# Molecular recognition of a bacterial TIM barrel domain by a minibinder

A surface that mixes nonpolar side chains with histidines, charged groups and backbone amides sets a binder two competing tasks. It must shield the nonpolar atoms from water while finding new partners for the polar groups it buries. That was the problem posed here by a bacterial xylose isomerase-like TIM barrel domain-containing protein, possibly just one domain of it. All structures and effects on binding described here were computed, not measured.

Target sequence: MKGHPGYQCDTAEWAIAVCDAVGSEHLKILYDIYHQQIMQGDVIARIRQYRDYIGHYHTAGVPGRRELDDRQEINYPAVMRAIVESGYDGFVGHEFIPTWDDPLAALRHAIGVCDV

Starting sequence of the 94-residue binder: KLKHEFVDPEDESLSASDEEDEGEIEIEADDGVFVIPVGDGPSAKFRVTPESKEEAKLLLKLIRKAPKELAENSGKPLKPSDLRVILPNQFIIQ

In silico complex, binder last:
Amino acid sequence: MKGHPGYQCDTAEWAIAVCDAVGSEHLKILYDIYHQQIMQGDVIARIRQYRDYIGHYHTAGVPGRRELDDRQEINYPAVMRAIVESGYDGFVGHEFIPTWDDPLAALRHAIGVCDV
Amino acid sequence: KLKHEFVDPEDESLSASDEEDEGEIEIEADDGVFVIPVGDGPSAKFRVTPESKEEAKLLLKLIRKAPKELAENSGKPLKPSDLRVILPNQFIIQ
Repeated sequence: MKGHPGYQCDTAEWAIAVCDAVGSEHLKILYDIYHQQIMQGDVIARIRQYRDYIGHYHTAGVPGRRELDDRQEINYPAVMRAIVESGYDGFVGHEFIPTWDDPLAALRHAIGVCDV
Repeated sequence: KLKHEFVDPEDESLSASDEEDEGEIEIEADDGVFVIPVGDGPSAKFRVTPESKEEAKLLLKLIRKAPKELAENSGKPLKPSDLRVILPNQFIIQ
């Protein structure tokens, strides 16, 4: 595990346990695709598995939480198709630290990559 | 079609992680995001959709309480391996 070995608290399973303990339909997890890739991988399979628990998604490039350009490893079009196929129709938050000279261009690029 | 927004990595001030304050936190009912601290590392994030201000405050209190109760049931600090042990009916994963 790339994060902190033994830190189950940074995984989707921990967030799901909190949701079950609270027991409210008004509490859902935020599925951070960046963290999921670093902690466990298997990003699309977990989206399908945990679909009923997820209420929001965040994106960023791996490594480095940068923009969604060709230096990052996640197949975002495939991930976004899985999100749409899961029945999700809400927001996707682009939470990255841009390194491009024009941060708005980086955001527009991320939107274009993820607009499936 | 999915909707898109920018999230500033440096501005996660909607976090429920400030335990030293212990005061009430104003919550917008329709798009709150909470960060709950877990040990020394990053914390779980949640999307809440309360139907009233009172429900939002209740949910915030429950979200802040649940990780501590899960850790206390194990008798140990919030560590991933220990927490799996304290959730036998949901996440007993060895």

The starting design had no reliably modelled position on the target. Each trial edited the incumbent, the best binder so far, and was judged against it.

Trial 1. K1->D at the binder's N-terminus, K3->R in its first strand and E51->A in a loop were together predicted to leave binding essentially unchanged. Neither design had a well-defined binding mode, so no contacts could be compared. The starting design remained the incumbent.

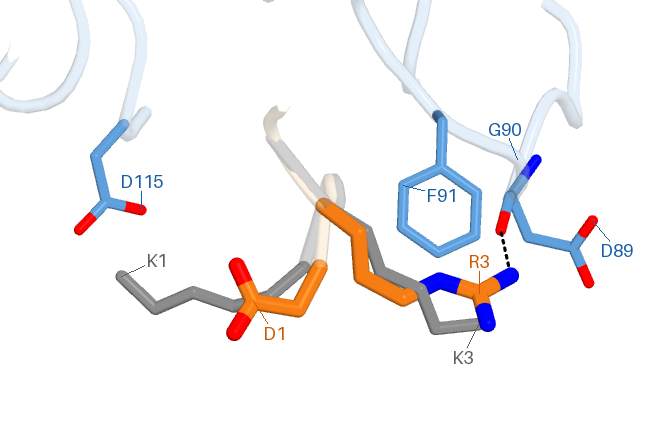
K3->R and K1->D with target D89, G90, F91 and D115; in the close-ups, old side chains are gray, new ones orange and target residues blue. The close-ups each come from a single predicted structure, whose polar contacts are dashed; the description keeps to bonds found in a majority of the models.

Trial 2. H4->F in the first strand, K45->Y in the third and L87->W in a loop were predicted to diminish binding. The added aromatic surface produced no credible complex, and the edits were dropped.

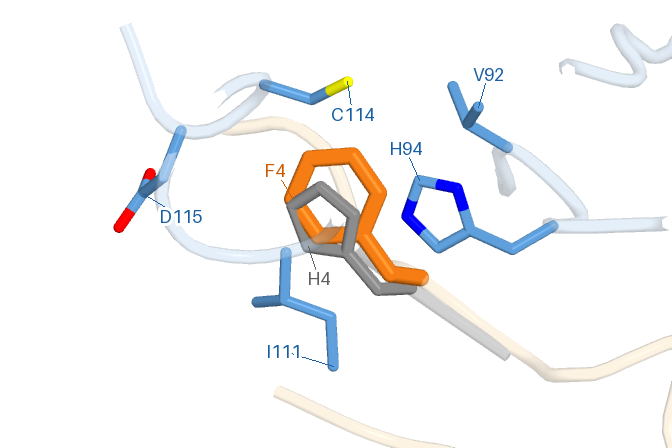
H4->F with target V92, H94, I111, C114 and D115.

Trial 3. F6->T in the first strand, R47->Q in the third and R84->S in a loop made little difference to predicted binding. Contacts did emerge, however. Binder Q47 paired its backbone with that of target K28, hydrogen-bonded to the backbone of G55 and lay against G55 and H56. Binder T6 only grazed target H94 and L107, and S84 had no lasting partner. The incumbent stayed.

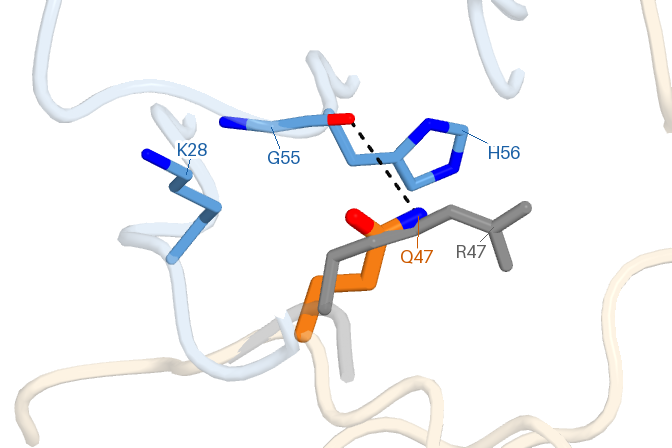
R47->Q with target K28, G55 and H56.

Trial 4. The loop edits E51->Y and R84->Y, with L70->Y in the binder's helix, diminished predicted binding. The placement on the target remained uncertain and offered no explanation. None of the tyrosines was kept.

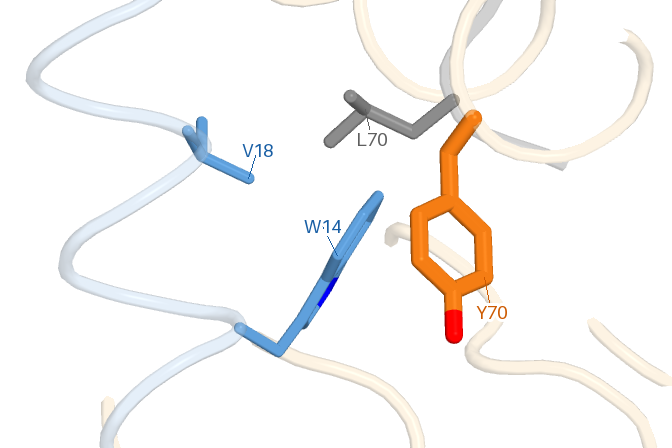
L70->Y with target W14 and V18.

Trial 5. E12->K in a loop, with F46->D and V48->I in the third strand, was predicted to diminish binding. Again there was no dependable interface to inspect, and no single edit could be blamed. The set was discarded.

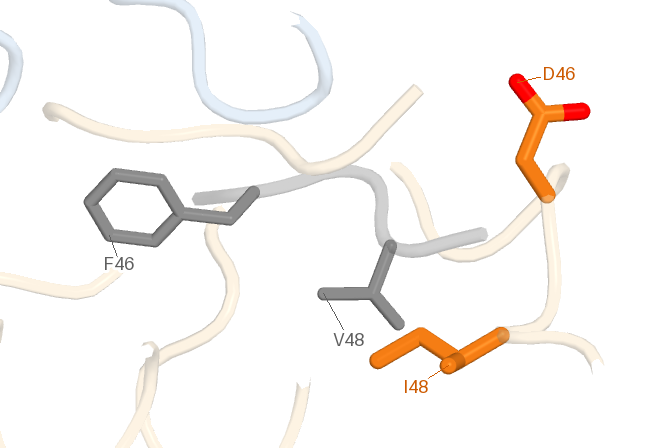
F46->D and V48->I, with the old binder laid onto the new pose and no target residue near enough to draw.

Trial 6. F46->E, made alone, also diminished predicted binding and was rejected. No contacts could be assigned before or after. Together with the previous trial, this suggested that a carboxylate was a poor substitute for the nonpolar ring at this strand position.

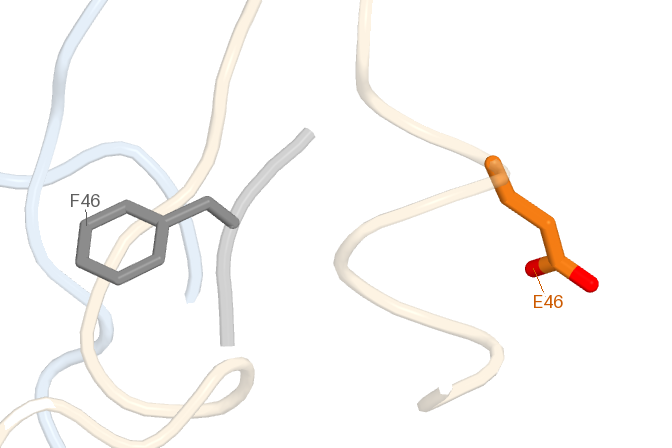
F46->E, with the old binder laid onto the new pose and no target residue near enough to draw.

Trial 7. F6->W in the first strand, with A44->L and R47->Y in the third, was predicted to boost binding. A defined interface appeared where the incumbent had none. Binder W6 packed against target H94, F96, P98 and L107, a ring-rich patch suited to a broad indole, which the small threonine of trial 3 had hardly reached. Binder L44 met target T11, W14 and A15. Binder Y47 paired with the backbone of target K28 and rested on G55 and H56. Burial of nonpolar surface probably helped, though the credit could not be divided. This variant became the incumbent.

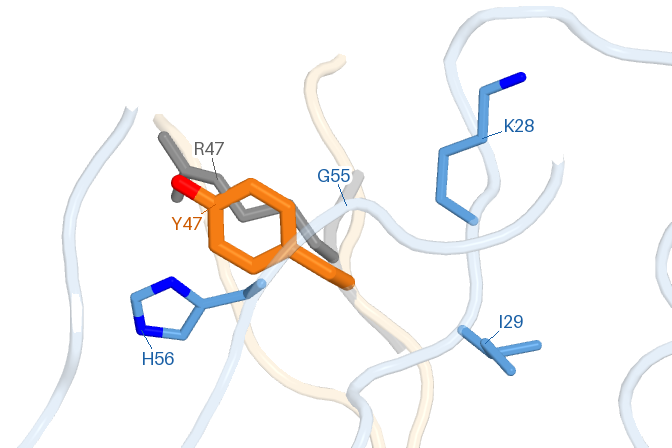
R47->Y with target K28, I29, G55 and H56.

Trial 8. K3->D, E5->D and W6->K, all in the first strand, were predicted to diminish binding. In the incumbent, binder K3 and E5 had made backbone hydrogen bonds to target G90, V92 and H94, as neighbouring strands do in a sheet. Both had touched target F91, and E5 had also hydrogen-bonded to H56. The variant lost its defined placement and was discarded. Aspartate is a poor strand former, and lysine was unlikely to replace the indole's packing.

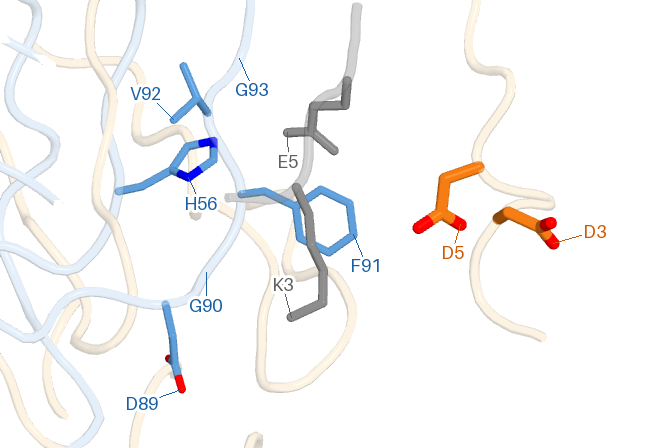
K3->D and E5->D, with the variant laid onto the earlier design's pose, beside target H56, D89, G90, F91, V92 and G93.

Trial 9. E12->R left predicted binding about where it was. Neither side chain on this binder loop touched the target persistently, which probably explained why reversing the charge mattered so little. E12 was retained.

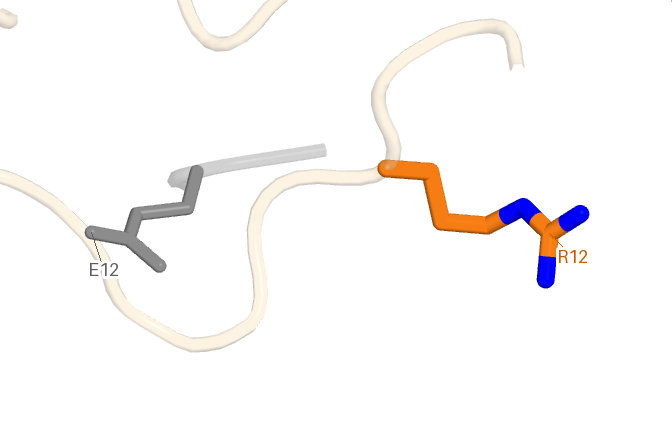
E12->R, with the old binder laid onto the new pose and no target residue near enough to draw.

Trial 10. L2->Y near the N-terminus, E5->A in the first strand and F46->H in the third were predicted to diminish binding sharply. Binder L2 had nestled among target M80, V84, Y88 and V92, and F46 among A15, V18, C19, L27 and I29. The edits put more polar groups at both hydrophobic patches and removed the side chain that bonded to target H56. No reliable complex remained, and the incumbent stood. Like the earlier acids, histidine was plausibly too polar for position 46, although its effect was not isolated.

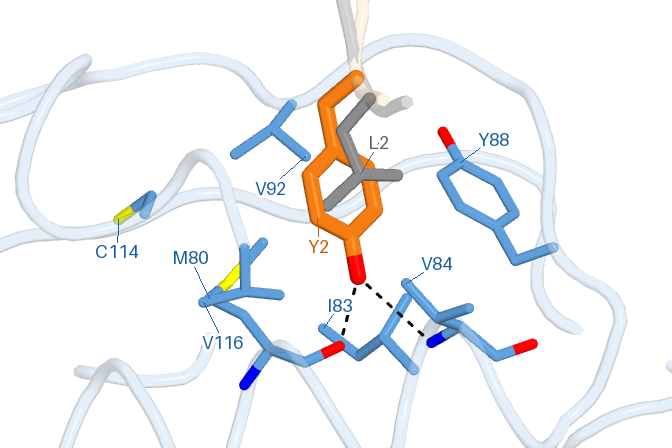
L2->Y with target M80, I83, V84, Y88, V92, C114 and V116.

Trial 11. The loop edits P9->F and T49->L, with E55->Q in the helix, diminished predicted binding. Binder P9 had lain against target E95, F96 and I97. Binder T49 had hydrogen-bonded to target H26, against which E55 also packed. Losing proline's rigidity or threonine's hydroxyl may have mattered, but the variant's placement was too uncertain to tell. It was dropped.

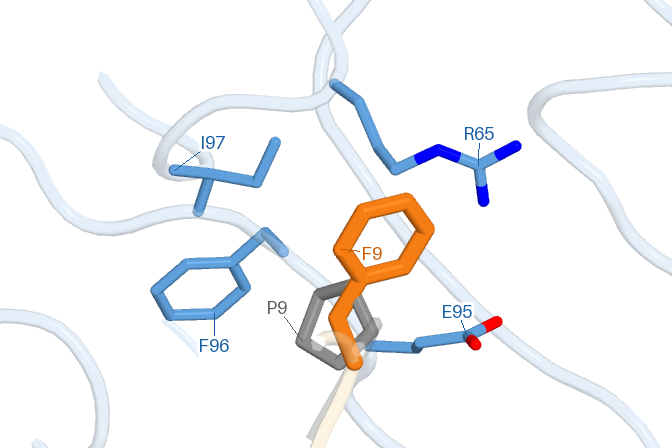
P9->F with target R65, E95, F96 and I97.

Trial 12. G41->N, a lone edit in the loop before the third strand, was predicted to boost binding greatly. The glycine had made no lasting contact, and the asparagine merely brushed target T11 and A12, too little to explain the gain. Nearby, however, binder S43 gained backbone pairing with target D32 and packing on H35, while binder V38 reached target A15. Binder V33 and K45 lost their packing on target L30, and L44 left T11. Replacing the flexible glycine may have settled the loop into a shape that extended the strand pairing. The variant became the incumbent.

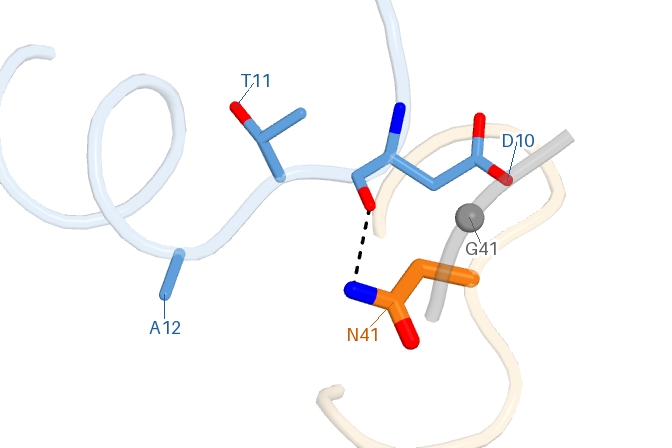
G41->N, with the old binder laid onto the new pose, beside target D10, T11 and A12.

Trial 13. N41->D in that loop, with P67->V and S74->E in the helix, gave a further boost to predicted binding. Binder D41 packed on target T11, which N41 had only brushed. Binder V67 met target V18, whereas the proline had touched W14, and E74 now lay against W14, where serine had found no partner. Valine restored a backbone NH to the helix and glutamate offered longer reach, so either may have improved the fit. Elsewhere, binder L44 regained target T11, and binder H4 traded packing on target C114 for a hydrogen bond to D115. Binder K3 and S43 lost bonds to the backbones of target D89 and Q36, respectively. All three edits were carried forward.

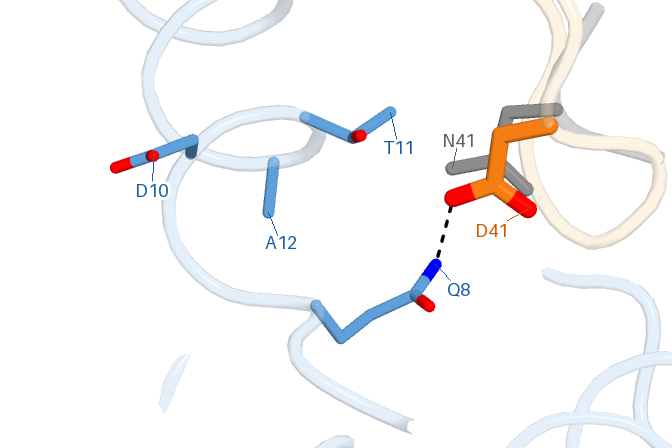
N41->D with target Q8, D10, T11 and A12.

Trial 14. E5->I in the first strand, S43->A in a loop and K68->R in the helix were predicted to diminish binding. Binder I5 kept the backbone pairing and added packing on target H56 and G93, while position 68 stayed clear of the target. Binder A43, however, lost the serine's backbone bond to target D32 and its packing on H35 and Q36. That loss was a plausible cause, although the bond from binder H4 to target D115 also disappeared. The edits were rejected.

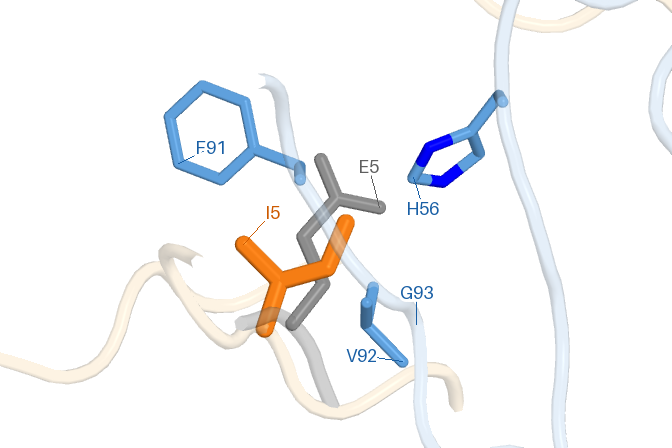
E5->I with target H56, F91, V92 and G93.

Trial 15. K3->N and Y47->N in the strands, with A66->G in the helix, greatly diminished predicted binding. Both asparagines kept the backbone pairing, but binder N3 no longer packed on target G90, nor N47 on H56. Binder G66 lost alanine's faint contact with target V18, A21 and V22, and H4 lost its bond to D115. Reduced packing and a glycine-weakened helix were both possible causes. The incumbent stayed.

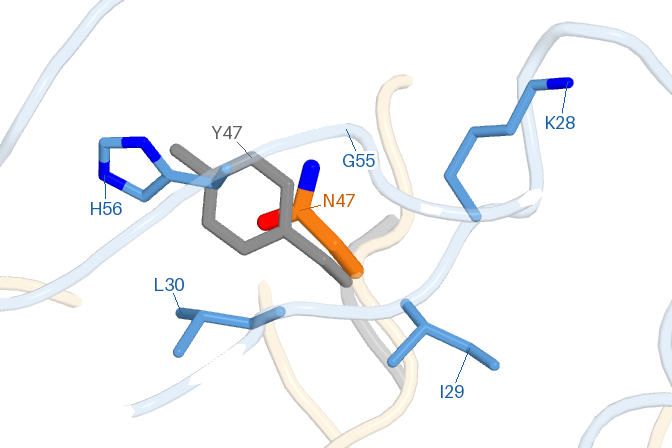
Y47->N with target K28, I29, L30, G55 and H56.

Trial 16. D41->W and I93->Q in loops, with L70->V in the helix, were predicted to diminish binding severely. Binder W41 still touched target T11, and V70 still met W14, A17 and V18. Binder Q93, though, abandoned target L107 and I111, a nonpolar pair better suited to isoleucine than to an amide. Binder V38 also left target A15, and H4 lost its bond to D115. A new salt bridge from binder K45 to target D32 evidently did not compensate, and the set was dropped.

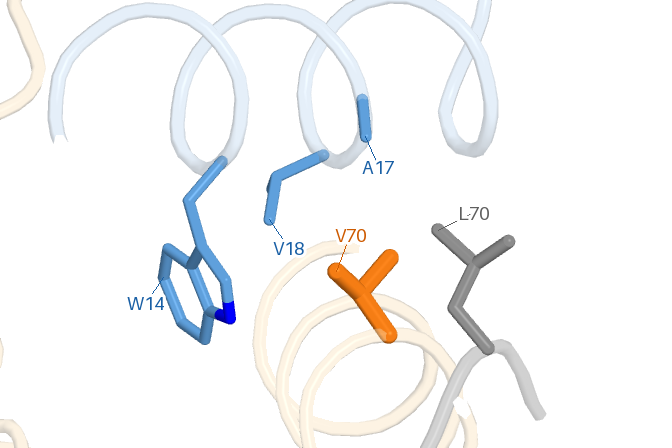
L70->V with target W14, A17 and V18.

Trial 17. E5->I and K45->S in the strands, with V85->K in a loop, were predicted to diminish binding greatly. Binder I5 kept the glutamate's contacts, S45 kept the backbone bond to target L30 and added packing there, and position 85 stayed away from the target. These contacts did not explain so large a fall, although elsewhere binder H4 and V38 again lost target D115 and A15. The edits were not kept.

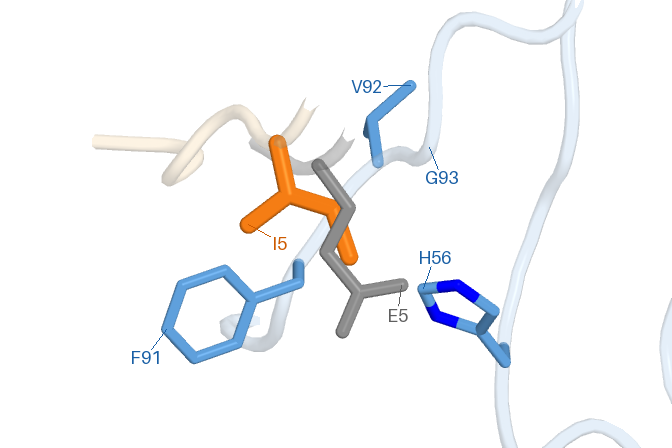
E5->I with target H56, F91, V92 and G93.

The best design was that of trial 13, carrying F6->W, G41->D, A44->L, R47->Y, P67->V and S74->E. It had a confidently modelled interface and was predicted to bind far better than the start.

Final sequence: KLKHEWVDPEDESLSASDEEDEGEIEIEADDGVFVIPVGDDPSLKFYVTPESKEEAKLLLKLIRKAVKELAENEGKPLKPSDLRVILPNQFIIQ

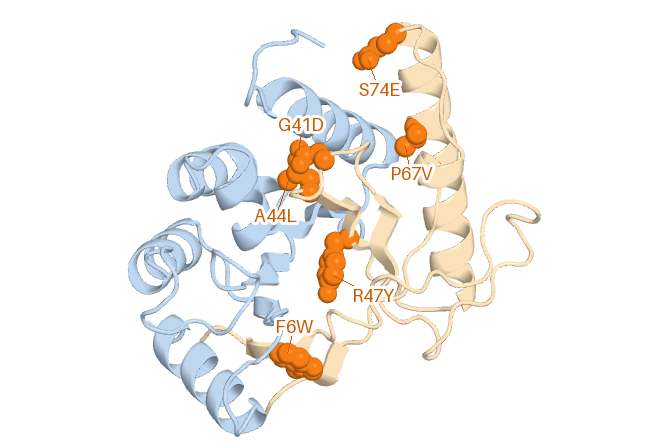
The final complex, with the target pale blue, the binder pale orange and the side chains that differ from the start as orange spheres.

The predictions favored a binder that paired with two stretches of target backbone. Binder K3, E5 and V7 ran along target G90 to H94, while S43, K45, Y47 and T49 ran along D32, L30, K28 and H26. Around this pairing, the favored side chains were large aromatics at binder positions 6, 46 and 47, and aliphatic groups at 2, 44, 67, 70 and 93. Polar residues had specific places: asparagine or aspartate at 41, serine at 43, threonine at 49, glutamate at 74 against target W14, and histidine at 4 within reach of target D115.

The predictions disfavored glycine at 41, acids at 46, and sets of edits that put polar groups on the nonpolar patches or shortened the strand side chains. Both variants with isoleucine at 5 also fared worse. Because most edits came in groups, only the effects of G41->N and F46->E, and the tolerance of E12->R, could be assigned to single changes.